# Side-chain swaps in a minibinder against a TadE/TadG family pilus assembly protein

The target was a TadE/TadG family type IV pilus assembly protein from *Polymorphobacter* sp.

Target sequence: MRRDRGGSAAVEMALLLPLMSMMICGTMQYGVLMFTYNSMLNTARNGARALAVGSASESDVVTTAKANLPGWVAAADWTITPEDTTTTGTNQVVTEISVKSEKATILPLIPMPETLDVRVVMLKEA

Starting minibinder: SKKIAIKVYKAHKKVLKKIEKQLQKKLDIAKKNKKKGKKNTDDDIKFIESFKKALKLLESLTDSLMIKILS

All structures and binding effects reported here were computed, not measured.

## Ala54→Tyr

For the Ala54→Tyr variant, predicted binding was about the same as for the template (the best design so far, here the starting one). On the binder's second helix, Ala54 had grazed target Met28, whereas tyrosine reached target Ile24. The new contact brought no clear benefit, and alanine was retained.

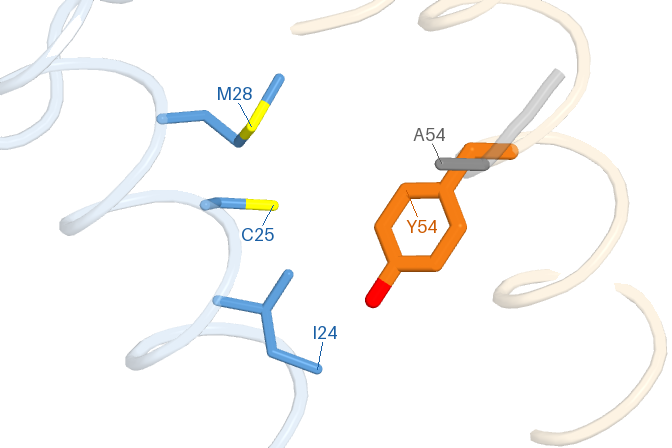
Ala54→Tyr near target Ile24, Cys25 and Met28, with the old side chain gray, the new one orange and target residues blue. These views use one predicted model apiece and draw its polar contacts as dashes; some don't hold up in repeat predictions, and the text doesn't count them.

## Lys26→Thr/Asn33→Val

Lys26→Thr/Asn33→Val sent predicted binding far below the template's. In the binder's first helix, Lys26 had lain against target Trp72 and hydrogen-bonded to the Lys103 backbone, while Asn33 bonded to the target backbone at Gly71 and Val73. Threonine is short and valine's side chain cannot hydrogen-bond, so either could have contributed. The variant could not be placed reliably.

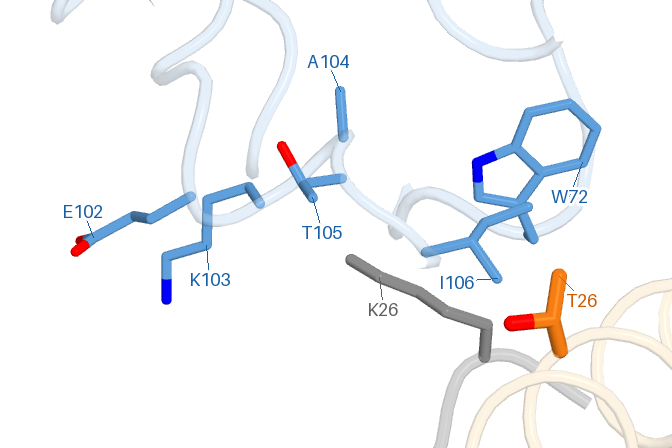
Lys26→Thr near target Trp72 and Glu102 through Ile106.

## Leu16→Lys

The Leu16→Lys variant was judged a poorer binder in the predictions. Leu16, in the first helix, had brushed target Ser21 and Met22, and lysine kept no lasting contact. A charge may have been unwelcome beside this largely nonpolar target helix.

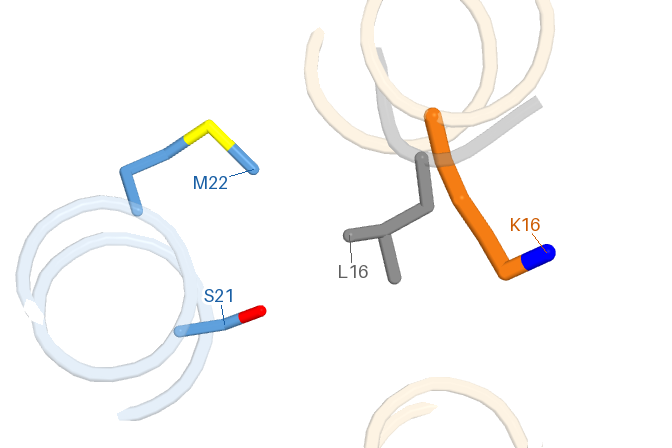
Leu16→Lys near target Ser21 and Met22.

## Ala30→Phe

With Ala30→Phe engineered in, the binder was expected to be a far looser partner, and no reliable binding mode emerged. Ala30, late in the first helix, had only skimmed target Gly71 and Trp72. There was probably too little room for a ring so near that loop.

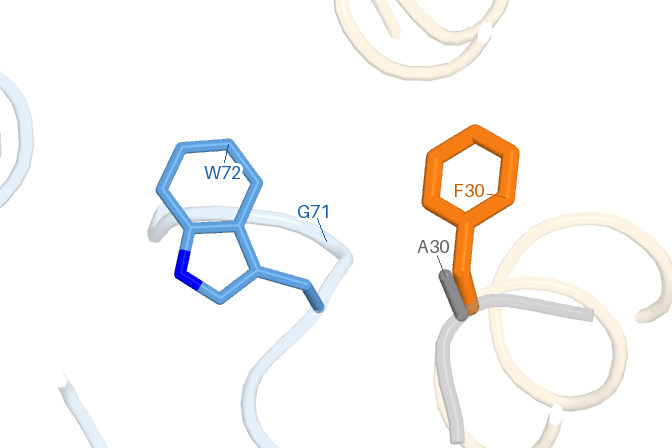
Ala30→Phe near target Gly71 and Trp72.

## Lys26→Glu/Leu61→His

For the Lys26→Glu/Leu61→His variant, modelled binding was much weaker, and its position on the target was uncertain. Glutamate could not replace binder Lys26 as a donor to the target's Lys103 backbone, and offered less nonpolar surface to Trp72. Leu61, in the second helix, had only grazed target Leu17. This variant could not separate the two effects.

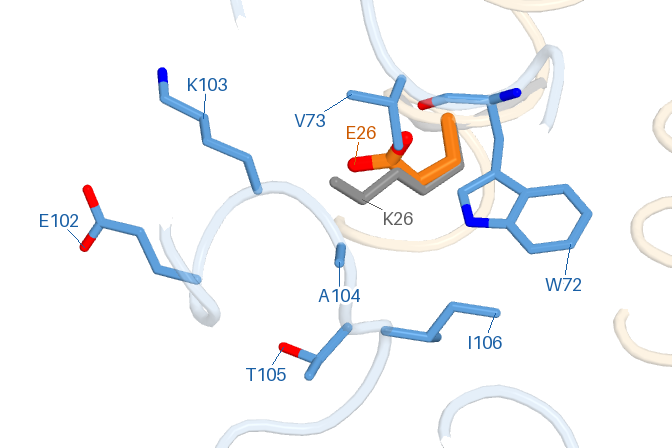
Lys26→Glu, laid onto the earlier design's pose, near target Trp72, Val73 and Glu102 through Ile106.

## His12→Asp/Val15→Phe

His12→Asp/Val15→Phe raised predicted binding, and the variant became the template. Both swaps lay in the first helix. Like histidine, Asp12 rested against target Pro18 and hydrogen-bonded to Ser21. Val15 had met only target Met22, whereas phenylalanine also reached Ser21, Cys25 and Leu109. Fuller coverage of this mostly hydrophobic patch was a plausible cause, although neither swap was tested alone.

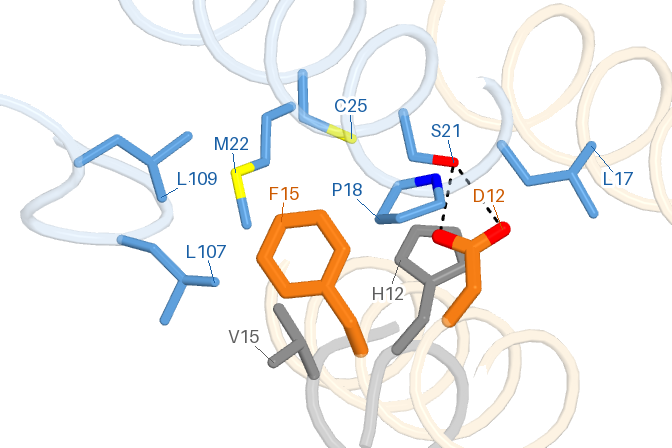
His12→Asp/Val15→Phe near target Pro18, Ser21, Met22, Cys25 and Leu109.

## Asp12→Ala

The computed verdict on Asp12→Ala was a severely impaired binder. Alanine lost both the hydrogen bond to target Ser21 and the contact with Pro18. Histidine and aspartate had each supplied these, suggesting that the position needed a polar group able to reach the serine.

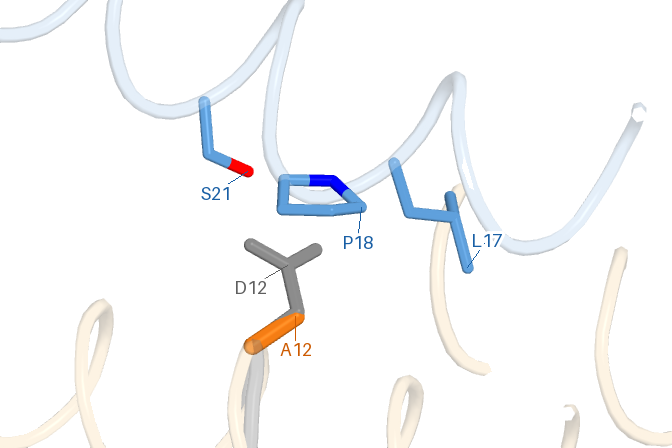
Asp12→Ala near target Leu17, Pro18 and Ser21.

## Ser1→Tyr/Phe15→Tyr

Ser1→Tyr/Phe15→Tyr made the binder a much looser predicted partner. At its N-terminus, serine and tyrosine alike only brushed target Val11. Binder Tyr15 kept target Ser21, Met22 and Leu109 but lost Cys25. The added hydroxyl may have suited this nonpolar site poorly, though the pairing left the cause unresolved.

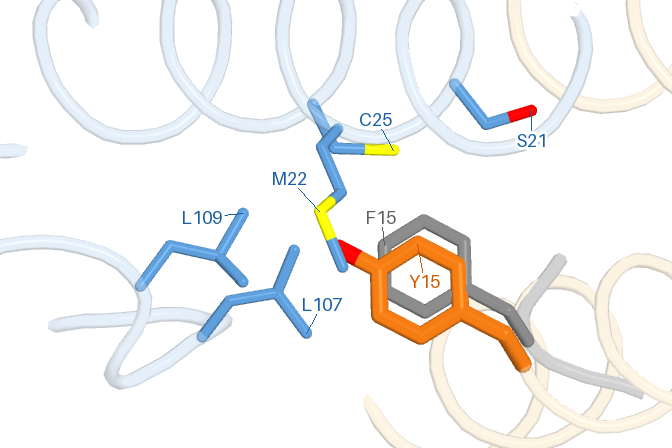
Phe15→Tyr near target Ser21, Met22, Cys25, Leu107 and Leu109.

## Lys26→Phe

For the Lys26→Phe variant, the interface was predicted to be stronger. The ring gave up lysine's hydrogen bond to the target's Lys103 backbone but lay against Trp72, Lys103, Ala104 and Ile106. Filling the space between these target residues apparently mattered more than the bond. Binder Phe15 also traded target Leu109 for Leu107. This variant became the template.

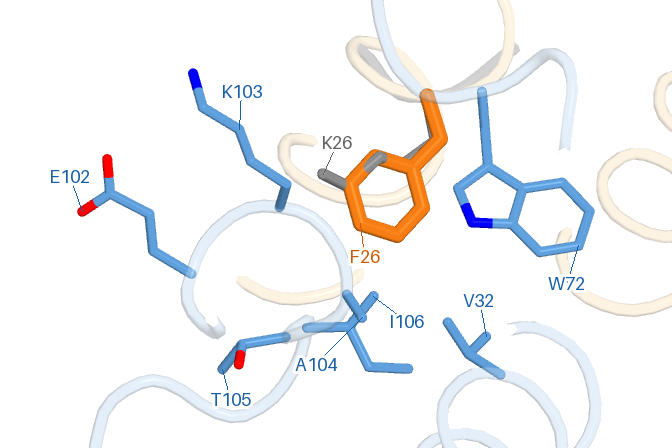
Lys26→Phe near target Trp72, Lys103, Ala104 and Ile106.

## Asp44→Val/Ile48→Thr

Asp44→Val/Ile48→Thr cut predicted binding sharply and left no dependable model of the complex. Both original residues, early in the second helix, had pressed against target Trp72, and Asp44 had hydrogen-bonded to the Gly71 backbone. Valine removed that bonding group and threonine reduced the nonpolar surface, so either may have loosened the grip on the loop.

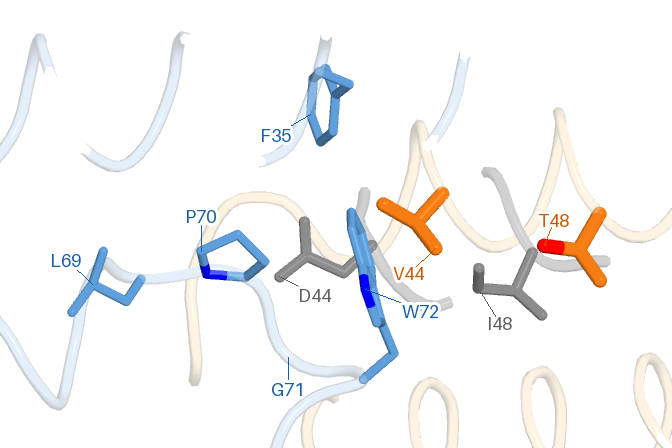
Asp44→Val/Ile48→Thr near target Pro70, Gly71 and Trp72.

## Asn40→Gln/Thr62→Tyr

The Asn40→Gln/Thr62→Tyr variant was rated an impaired binder in the predictions. In the binder's connecting loop, glutamine lost Asn40's faint contact with target Asn68. In the second helix, Tyr62 kept threonine's contact with target Leu17 and added a hydrogen bond to its backbone. However, binder Phe15, Lys38 and Ile69 each shed some contact, hinting at a disturbed fit that could not be assigned to either swap.

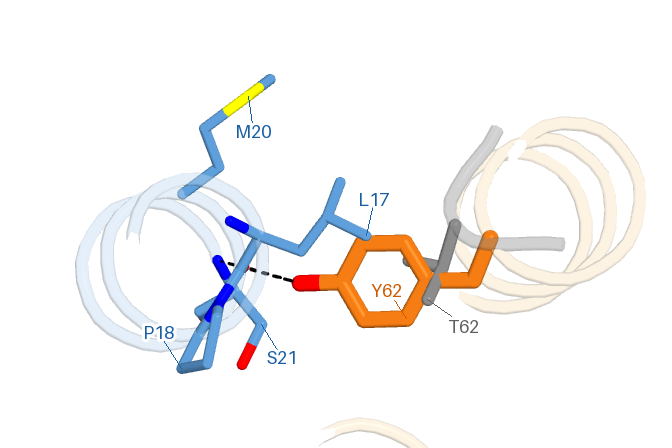
Thr62→Tyr near target Leu17, Pro18, Met20 and Ser21.

## Leu55→Tyr

With Leu55→Tyr in its second helix, the binder was expected to hold the target more loosely. Leucine had skimmed target Cys25 and Met28, and tyrosine skimmed only Met28. So small a change in contacts did not explain the decline.

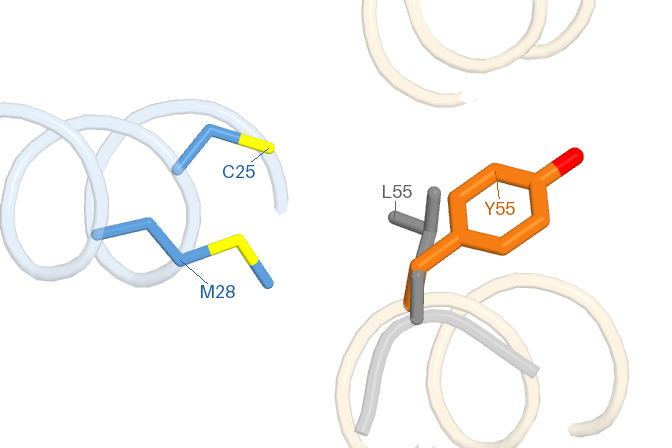
Leu55→Tyr near target Cys25 and Met28.

## Asp44→Asn

For the Asp44→Asn variant, computed binding improved, and it became the template. Asparagine kept the hydrogen bond to the target's Gly71 backbone and the contact with Trp72, and rested against Pro70 in place of Gly71. A neutral amide, able to donate as well as accept hydrogen bonds, probably suited this uncharged loop better. Farther away, binder Ala5 gained target Ala10 and Val11, and binder Val8 gained Ala14.

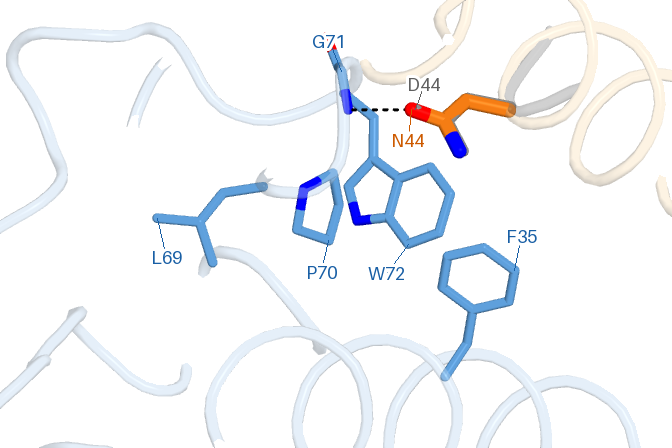
Asp44→Asn near target Pro70, Gly71 and Trp72.

## Asn40→Gln

Asn40→Gln on its own lowered predicted binding. In this template, binder Asn40 hydrogen-bonded to target Asn68, whereas glutamine merely brushed Ala67 and Asn68. The extra methylene probably misplaced the amide. Binder Ala5, Val8 and Asp12 also lost some contact.

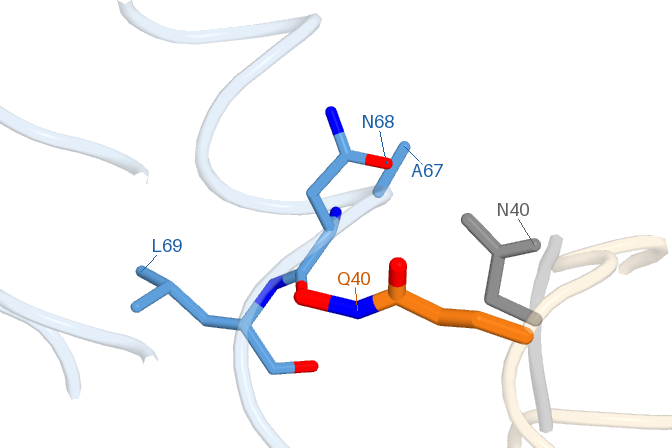
Asn40→Gln near target Ala67, Asn68 and Leu69.

## Asn44→Val

The predictions marked Asn44→Val as a greatly impaired binder. Valine still touched target Trp72 but lost Pro70 and the Gly71 backbone hydrogen bond. Aspartate and asparagine had both made that bond, so it appeared to be an anchor. The result also suggested that Val44 could have accounted for the earlier decline with Asp44→Val/Ile48→Thr.

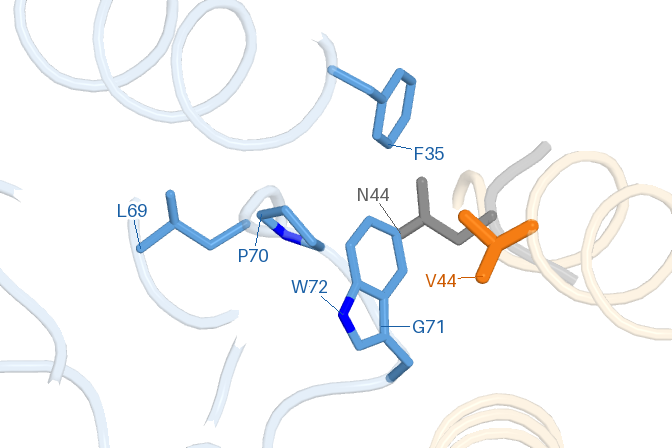
Asn44→Val near target Pro70, Gly71 and Trp72.

## Gln22→Lys/Ala30→Ser

Gln22→Lys/Ala30→Ser left the binder an essentially unchanged predicted partner, and the template stood. In the first helix, Lys22 stayed against target Ile106 but lost glutamine's hydrogen bond to the Thr105 backbone. Binder Ser30 kept alanine's main-chain bond to target Gly71 and added side-chain bonds to the Gly71 and Trp72 backbone. Gain and loss may have cancelled. Serine was evidently small enough to fit where phenylalanine had not.

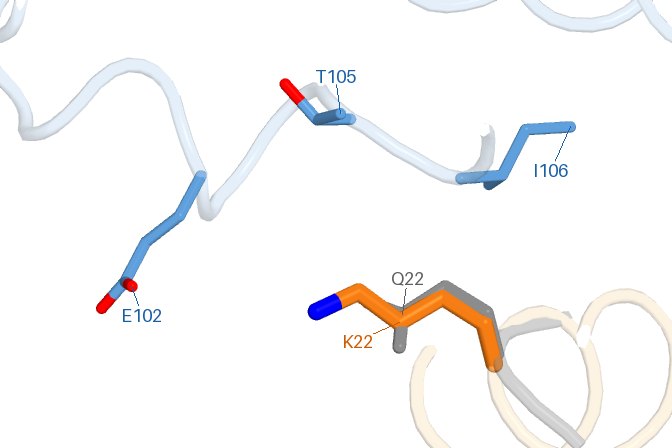
Gln22→Lys near target Glu102, Thr105 and Ile106.

## Val8→Leu/Phe15→Met

For the Val8→Leu/Phe15→Met variant, modelled binding was weaker. In the first helix, Leu8 kept valine's contacts with target Leu15 and Pro18 but lost Ala14. Binder Met15 kept target Ser21, Met22 and Leu107 but lost Cys25 and Pro108. Methionine may have filled the site less fully than the ring, or leucine may have displaced the helix, since binder Ile4 and Ala5 also lost contacts.

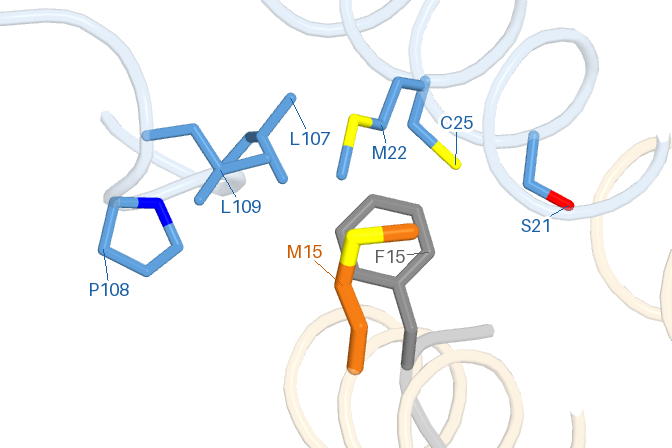
Phe15→Met near target Ser21, Met22, Cys25, Leu107 and Pro108.

## Leu61→Glu

Leu61→Glu left predicted binding about level, and leucine was retained. In the second helix, Leu61 had lain against target Met20, while glutamate made no persistent contact. The position seemed peripheral enough to tolerate a charge.

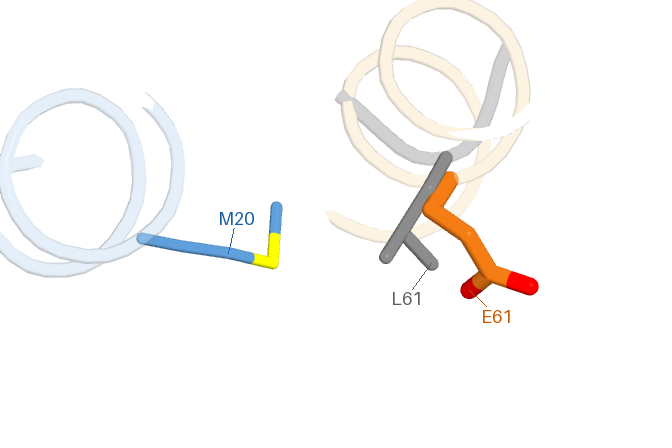
Leu61→Glu near target Met20.

## Final design and the target's preferences

The best design carried His12→Asp/Val15→Phe/Lys26→Phe/Asp44→Asn. It was predicted to bind far better than the starting design, with a confidently modelled interface.

Final minibinder: SKKIAIKVYKADKKFLKKIEKQLQKFLDIAKKNKKKGKKNTDDNIKFIESFKKALKLLESLTDSLMIKILS

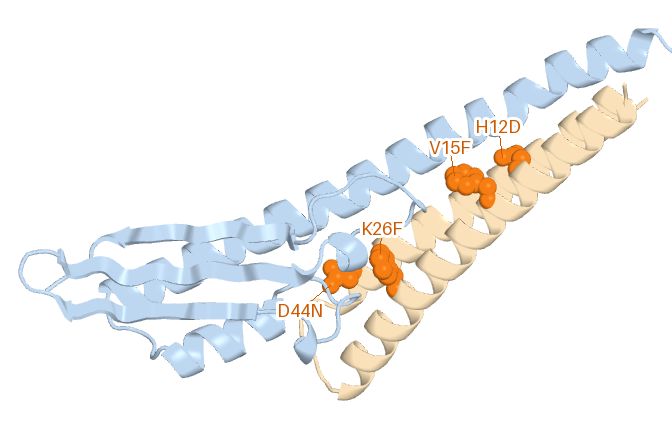
The final complex, with the target pale blue, the binder pale orange and side chains differing from the start as orange spheres.

Along the target helix bearing Ser21, the predictions favored a polar residue at binder position 12 to bond with that serine, beside a phenylalanine at 15 covering target Met22 and Cys25. Tyrosine and methionine at 15 appeared only in poorer double swaps.

Around target Trp72, they favored phenylalanine at binder position 26, bridging to target Ala104 and Ile106, and asparagine at 44, bonded to the target's Gly71 backbone. A small residue suited binder position 30, and asparagine suited 40, facing target Asn68. Binder Asn33 and Lys38 added backbone hydrogen bonds, and Phe47, Ile48 and Phe51 added hydrophobic contact, although none was tested alone.

The predictions disfavored removing the polar group at binder position 12 or 44, a bulky ring at 30, a longer amide at 40, lysine at 16 and tyrosine at 55. The single swaps at 54 and 61 made little difference.